Side-chain swaps in a nanobody against an enterococcal PTS subunit IIA

The target was PTS sugar transporter subunit IIA from an unclassified Enterococcus, possibly a single domain of it.

Target sequence: MNKKIAIVTHGNLATGFESALKVLIGNQPDVELTAIPAYLEDNQDWKESLRDFFGTIDEEKLNIVFTDIYGGSVNQNTFVEYNEKPMTIITGINLPILMEILLTQFETVAEFTRGLAVIVENSRNQLKISKVEETEDDFFD

Starting nanobody, numbered sequentially along the chain: QVQLVESGGGLVQAEGSLRLSCLVSGDRFGFGSFGWYRQAPGKQREFVARISFTGSIAYADSVRGRFTISKDNSKKTLYLQMGSLQPEDTAVYYCRLVSGGTYWGQGTQVTVSS

Co-folded model of the target and the binder:
């Protein structure tokens, strides 16, 4: 399925994620991505951008909103617009969940919904203490 | 340049098993979505199984419980273990990688005789 995606965050975190995604995975032709940085002094219209996104939800696409902080004001504002639309809100995001969802071509909304809990858990597991690990393959193969 | 090469196809009796391999050659076996697709004669290519770079797995309903997808990052190889094969599983099986671009293998024929 083609995907229609917004990333909505406090400040320029949204555009930072967009920039990182372009570097890491390039432009994905099946993805329409909109970065919406909230609360910038020079962008008082972020709520209008969010409303515009909700007004352009496409029932033939996988529609997803990513937000930064669970229960924060940005996340809460997505629920003001949500009102039973055919879309999914994912919060507390990291780069791994963004990459996985953008790279994955889900066959149906039902498939996406069934798999989402595992995707979230696997993305959460990417937040870890980074250690230098000695492996048998590094020195003995 | 990324290349995908499938192997392990062949002729097998119904209820039999096969293991398909897909060697990913080229620069990086890094951040990607890896998949198996199949195309029977006169039909559209259909999804079989997928594994993400984080290890998230999905199966088509028609193969769930009979097929197992896996990957070995050190060997840059994607696998499809196929069990309890039926004549309806007869198809050309294609390996797919999405990572900055979409890449397909040339396919390997699987034929299940009754």
């Amino acid at each position: 399925m083609n995907k229609k995606i917004a990333i909505v965050t406090h400040g320029n975190l949204a555009t930072g994620f967009e920039s990182a995604l372009k570097v890491l995975i390039g432009n994905q032709p099946d993805v329409e991505l909109t970065a919406i940085p909230a609360y910038l002094e020079d962008n008082q219209d972020w709520k209008e951008s969010l409303r515009d996104f909700f007004g352009t939800i496409d029932e033939e696409k996988l529609n997803i909103v990513f937000t930064d902080i669970y229960g924060g004001s940005v996340n809460q504002n997505t629920f003001v617009e949500y009102n039973e639309k055919p879309m999914t809100i994912i919060t507390g995001i990291n780069l791994p969940i963004l990459m996985e969802i953008l790279l994955t071509q889900f066959e149906t909304v039902a498939e996406f919904t069934r798999g989402l809990a595992v995707i979230v858990e696997n993305s959460r597991n990417q937040l870890k203490i980074s250690k230098v690990e000695e492996t048998e393959d590094d020195f003995f193969d | 340049q990324v290349q995908l090469v499938e192997s392990g196809g062949g002729l097998v009796q119904a209820e039999g098993s096969l293991r398909l391999s897909c060697l990913v050659s080229g620069d990086r076996f890094g951040f990607g979505s890896f998949g198996w697709y199949r195309q029977a004669p006169g039909k559209q290519r259909e999804f079989v199984a997928r594994i993400s770079f984080t290890g998230s797995i999905a199966y088509a309903d028609s193969v769930r419980g009979r097929f197992t997808i896996s990957k070995d990052n050190s060997k840059k190889t994607l696998y499809l273990q196929m069990g309890s094969l039926q004549p309806e599983d007869t198809a050309v099986y294609y390996c797919r990688l999405v990572s900055g671009g979409t890449y397909w293998g040339q396919g390997t024929q699987v034929t299940v005789s009754s």

Every structure and outcome here came from computational prediction, and none was confirmed by experiment.

Round 1 made Ser52Gly in the binder's CDR2 and Gly100Pro in CDR3. Ser52 had hydrogen-bonded to and rested against target Glu100, while Gly100 had grazed target Ile25 and Gln28. With these swaps, predicted binding got far worse, and no reliable pose emerged. Losing the serine hydroxyl or stiffening CDR3 with proline could each have been responsible.

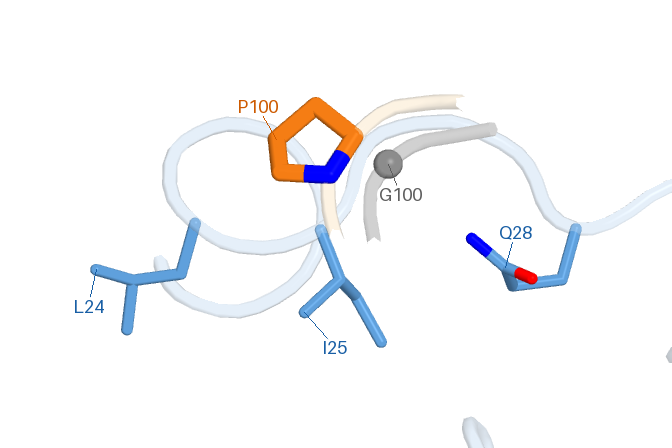
Gly100Pro near target Leu24, Ile25 and Gln28, with the old residue gray, the new one orange and target residues blue. Here and below, any dashes link polar atoms that lie close in one sampled model; only those that persist from model to model count as bonds in the text.

Round 2 tried Thr54Leu and Ser56Ile in CDR2. Both old residues had hydrogen-bonded to target Glu100, with Thr54 also touching target Gln126 and Ser56 bonding to target Asn122. Given these swaps, the binder was expected to bind better, and it became the running best. Leu54 bonded to target Glu100 through its backbone and lay against Glu100, Asn122, Ser123 and Gln126. Ile56 covered target Val118, Ile119 and Asn122, and binder Phe53 gained a backbone bond to Glu100. Burying more helical surface while the backbone satisfied the glutamate probably outweighed the lost hydroxyls, though neither swap was tested alone.

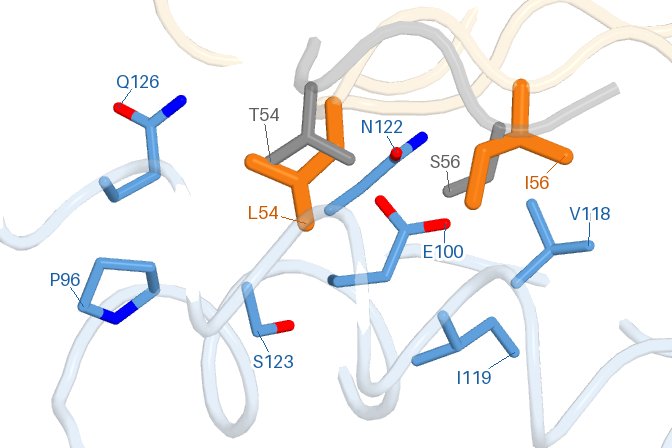
Thr54Leu and Ser56Ile with target Glu100, Val118, Ile119, Asn122 and Gln126.

Round 3 combined Ser33Arg in CDR1 with Arg50Lys in CDR2. Ser33 had rested on target Leu103. Arg50 had touched target Thr104, bonded to the Gln105 backbone and formed a salt bridge with Glu111. The variant lost predicted affinity. Arg33 added a bond to the target Leu103 backbone, but Lys50 held no lasting contact. Lysine kept the charge, yet likely lacked the reach and the branched hydrogen-bonding head of arginine.

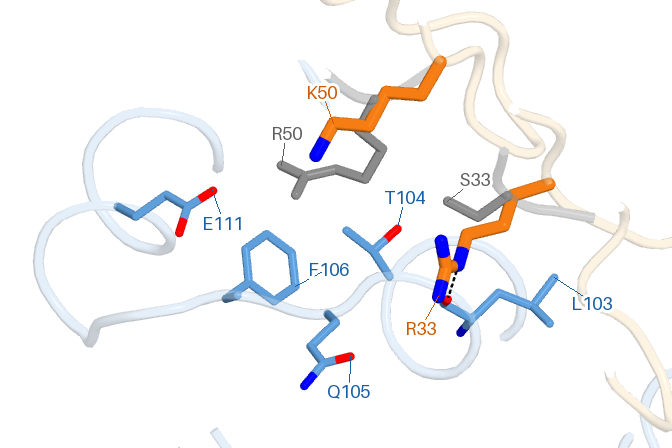
Arg50Lys and Ser33Arg with target Leu103, Thr104, Gln105 and Glu111.

Round 4 introduced Ile56Asn and, in CDR3, Val98Tyr. Ile56 had covered target Val118, Ile119 and Asn122, and Val98 had leaned on target Leu103. In silico, affinity declined relative to the running best. Asn56 bonded to target Glu100 and Asn122, as the original serine had, but left the hydrophobic patch. Tyr98 bonded to target Asp30 and touched Leu103 and Gln105. The new polar bonds apparently did not repay the lost nonpolar contact.

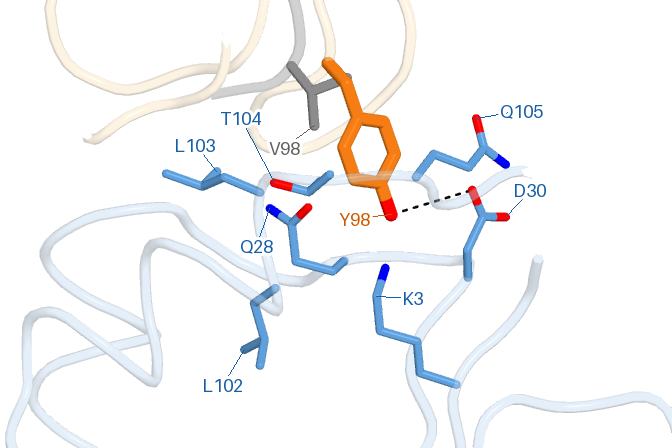
Val98Tyr with target Gln28, Asp30, Leu103 and Gln105.

Round 5 made Ser52Asp and Gly100Asp, replacing the serine bonded to target Glu100 and the glycine skimming target Ile25 and Gln28. According to the prediction, the pair made the binder far worse at holding the target, with no dependable placement. Asp52 would have set a carboxylate beside the target glutamate, so repulsion was plausible, although Asp100 may have contributed.

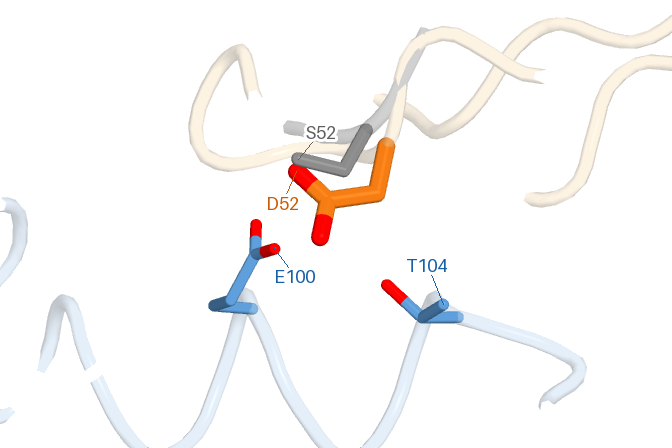
Ser52Asp laid onto the earlier design's pose, with target Glu100 and Thr104.

Round 6 paired Ser33Asp with Leu54Ile. Ser33 had touched target Leu103, and Leu54 had lain against target Glu100, Asn122, Ser123 and Gln126. The variant was modelled as associating far less readily than the running best, and its pose was uncertain. Another acid near this acidic part of the target, or a poorer fit from isoleucine's different shape, could have explained it.

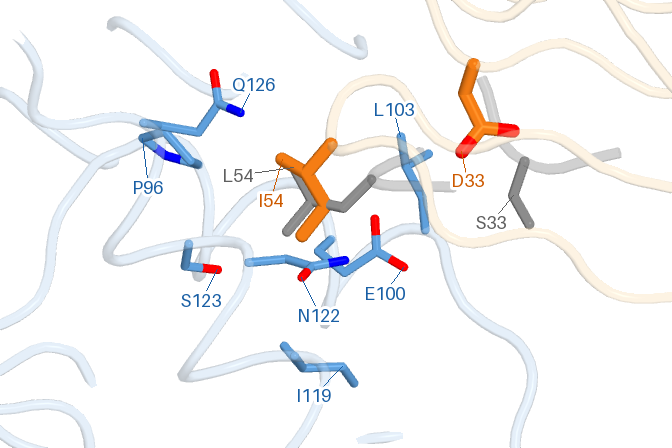
Leu54Ile and Ser33Asp with target Glu100, Leu103, Asn122, Ser123 and Gln126.

Round 7 tried Gly30Ala in CDR1 and Gly100Leu. These glycines had only brushed the target, the first at Phe140 and the second at Ile25 and Gln28. Predicted binding stayed about where it was, and the swaps were not kept. Ala30 made no persistent contact, while Leu100 settled on target Ile25. Binder Phe47 and Arg96 lost contact with target Glu107 and Gln105 respectively, so gains and losses may have cancelled.

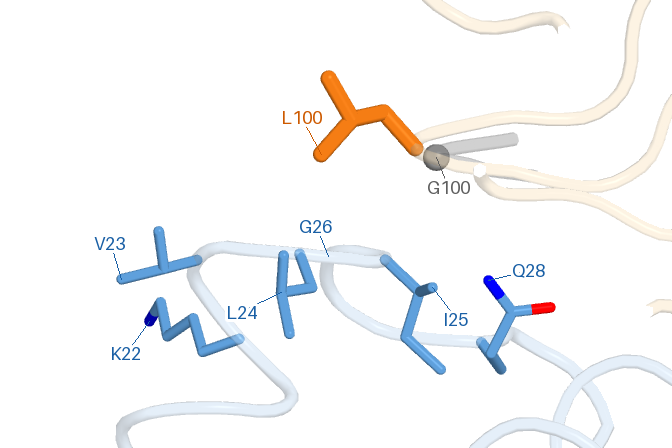
Gly100Leu with target Leu24, Ile25, Gly26 and Gln28.

Round 8 combined Gly32Arg in CDR1 with Leu54Trp. Gly32 had grazed target Leu103, and Leu54 had occupied its site between target Glu100 and Gln126. With both swaps, the binder was expected to bind far worse. Arg32 hardly engaged the target. Trp54 kept leucine's neighbors and reached target Pro96, but the backbone bonds from binder positions 53 and 54 to target Glu100 disappeared, as did the contact of Ile56 with target Val118. The bulky ring may have pushed CDR2 out of position.

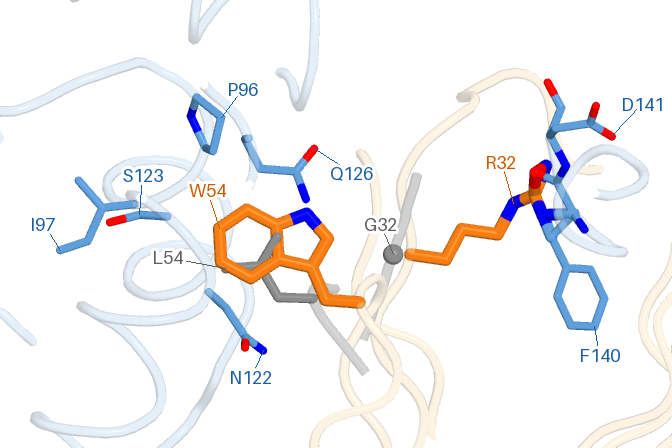
Leu54Trp and Gly32Arg with target Pro96, Asn122, Ser123, Gln126 and Phe140.

Round 9 made Arg50His and Ser52Asp. Arg50 had engaged target Thr104, Gln105 and Glu111, and Ser52 had bonded to target Glu100. The variant lost a great deal of predicted affinity and could not be placed with confidence. Histidine, shorter and mostly neutral, was unlikely to sustain the salt bridge, and Asp52 again would have faced a like charge.

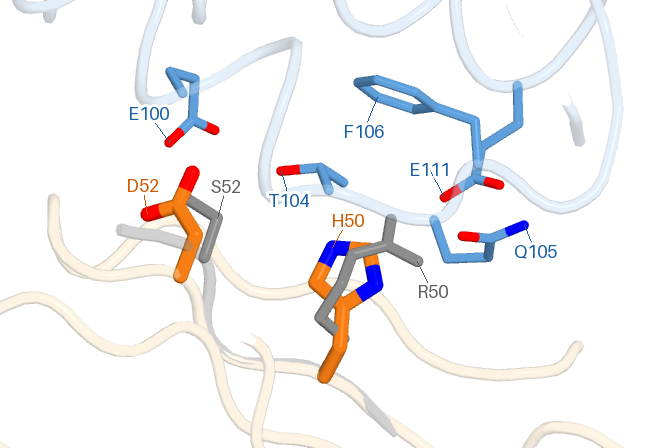
Arg50His and Ser52Asp laid onto the earlier design's pose, with target Glu100, Thr104, Gln105 and Glu111.

Round 10 paired Leu54Ile with Ala58Arg, both in CDR2. Leu54 had nestled against target Glu100, Asn122, Ser123 and Gln126, while Ala58 had just reached target Glu111. Computed affinity fell far below the running best, with no credible pose. Ile54 had now appeared in two such variants, which cast suspicion on it, though Arg58 might also have crowded binder Arg50.

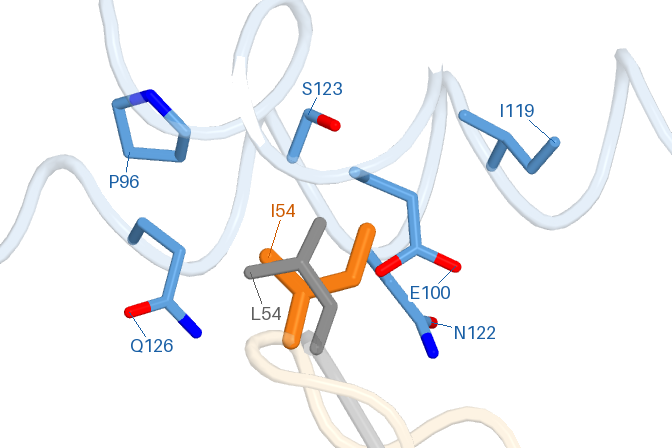
Leu54Ile with target Glu100, Asn122, Ser123 and Gln126.

Round 11 introduced Ser33Tyr and Leu54Asn, changing the serine on target Leu103 and the leucine beside target Glu100 and Gln126. The prediction had these swaps making the binder far worse at holding the target, and gave no trustworthy arrangement. Tyrosine may have been too bulky, or asparagine may have lacked leucine's nonpolar surface.

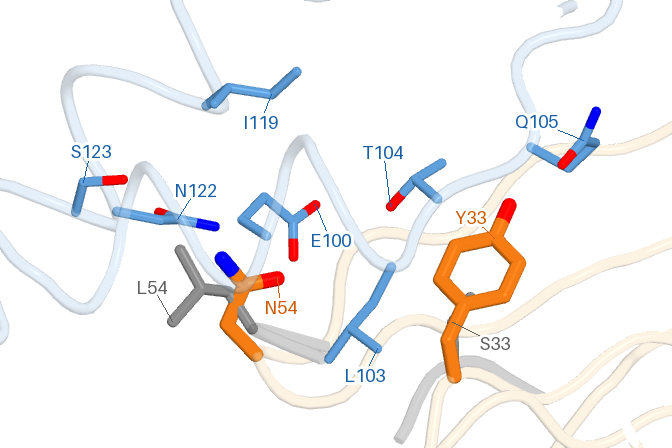
Leu54Asn and Ser33Tyr laid onto the earlier design's pose, with target Glu100, Leu103, Asn122 and Ser123.

Round 12 tried Gly32Ala and Ile56Met. Gly32 had skimmed target Leu103, and Ile56 had covered target Val118, Ile119 and Asn122. The modelled variant associated about as readily as the running best, which was retained. Ala32 remained marginal, and Met56 still covered target Val118 and Ile119. That patch seemed to accept more than one hydrophobic shape.

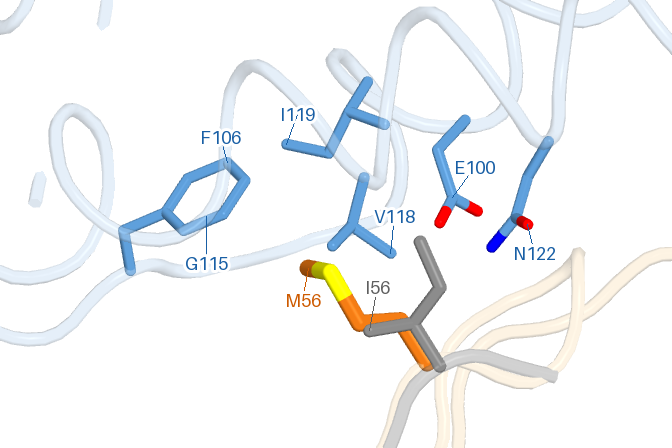
Ile56Met with target Val118, Ile119 and Asn122.

Round 13 made Val98Asn and Thr102Val in CDR3. Val98 had leaned on target Leu103, while Thr102 had no regular partner on the target. Predicted binding got better, and this variant became the running best. Asn98 kept the contact with target Leu103 and hydrogen-bonded to its backbone and to target Gln28. Binder Gly100 gained a backbone-to-backbone bond with target Ile25, although Ser99 lost its bond to Gln28. The compact amide probably anchored the loop. Val102 stayed off the interface, but an indirect contribution could not be excluded.

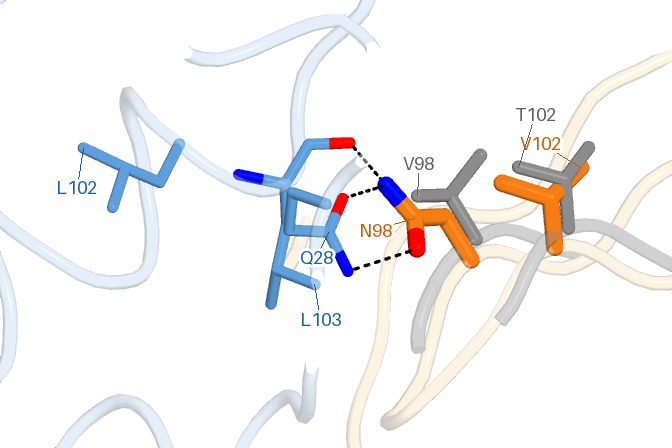
Val98Asn and Thr102Val with target Gln28, Leu102 and Leu103.

Round 14 combined Phe31Tyr in CDR1 with Ser52Tyr. Phe31 had lightly touched target Leu24, and Ser52 had bonded to target Glu100. Given these swaps, the binder was expected to bind far worse, and no convincing pose formed. A ring probably did not fit the space serine had occupied, though the effect of Tyr31 could not be separated.

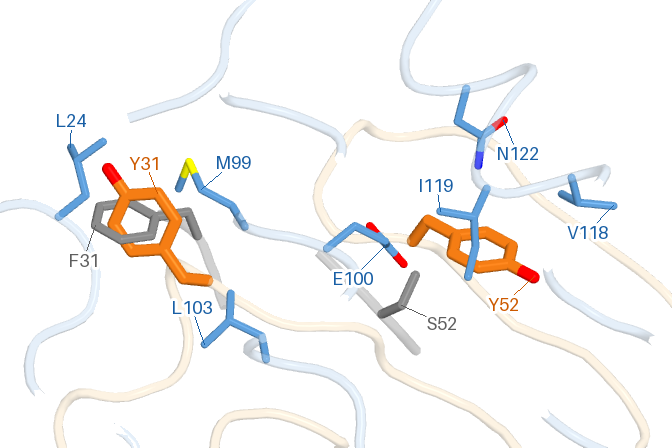
Ser52Tyr and Phe31Tyr with target Leu24, Met99, Glu100 and Leu103.

Round 15 tried Ser52Pro and Asn98Arg. Ser52 had bonded to target Glu100, and Asn98 to target Gln28 and the Leu103 backbone. The variant suffered a large loss of predicted affinity. Pro52 only grazed target Glu100 and Thr104. Arg98 kept asparagine's partners and added a salt bridge to target Asp30 and a bond to the Leu102 backbone, but sat near the positive target Lys3. Binder Phe53 left target Leu103, Ile56 left Ile119, and Gly100 lost its bond to Ile25. Disturbance of both loops likely outweighed the added bonds.

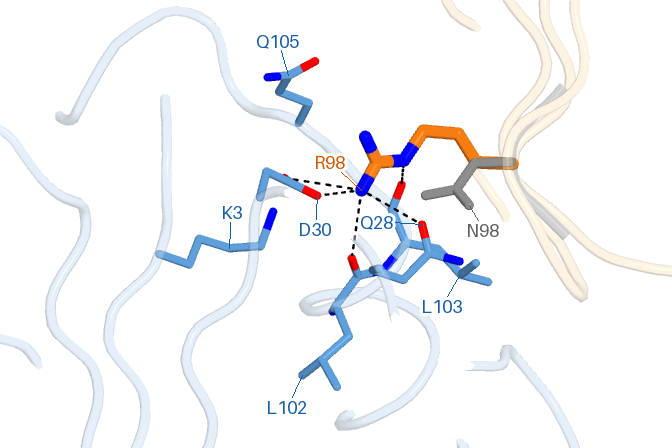
Asn98Arg with target Lys3, Gln28, Asp30, Leu102 and Leu103.

Round 16 paired Ser33Asp with Asn98His. Both old residues had touched target Leu103, with Asn98 also bonding to its backbone and to target Gln28. In silico, affinity dropped far below the running best. His98 reproduced asparagine's contacts, whereas Asp33 sat close to the like-charged target Glu100, and binder Arg50 lost its hold on target Thr104 and Gln105. Repulsion from Asp33 was the likelier cause and would also have fitted round 6.

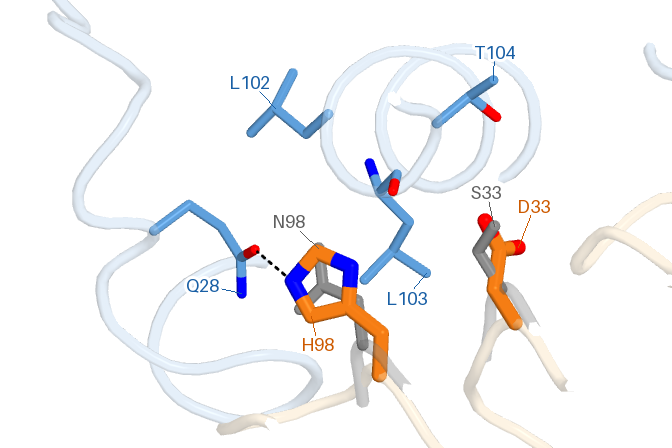
Asn98His and Ser33Asp with target Gln28, Leu102, Leu103 and Thr104.

The best design overall was that of round 13, carrying Thr54Leu, Ser56Ile, Val98Asn and Thr102Val. It was predicted to bind far better than the starting nanobody, with a confidently modelled interface.

Best sequence: QVQLVESGGGLVQAEGSLRLSCLVSGDRFGFGSFGWYRQAPGKQREFVARISFLGIIAYADSVRGRFTISKDNSKKTLYLQMGSLQPEDTAVYYCRLNSGGVYWGQGTQVTVSS

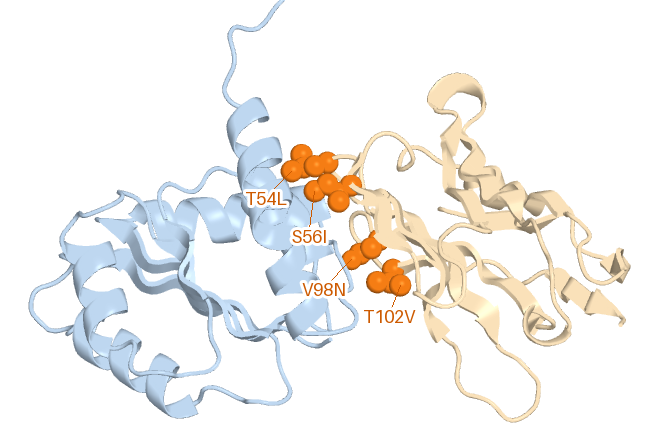
The whole final complex, with the target pale blue, the binder pale orange and side chains that differ from the start as orange spheres.

For this target, the predictions favored an interface carried mainly by CDR2. They favored arginine at binder position 50 for target Glu111 and the Gln105 backbone, and a small serine at 52 that, with the backbone of 53 and 54, satisfied target Glu100. Nonpolar contact came from Phe53 on target Met99 and Leu103, leucine at 54 against Asn122, Ser123 and Gln126, and isoleucine or methionine at 56 over Val118 and Ile119. Around target Leu103, they favored serine at binder position 33 and asparagine at 98, which also reached target Gln28. Binder Phe47 on target Glu107 and the Gly100 backbone on target Ile25 completed the interface.

The predictions argued against acids at binder positions 33 and 52, any tested replacement of Arg50 or Ser52, isoleucine, asparagine or tryptophan at 54, and a polar residue at 56. Extra bonds from large side chains did not help when existing contacts were lost. Because every round changed two residues, these preferences remained inferences.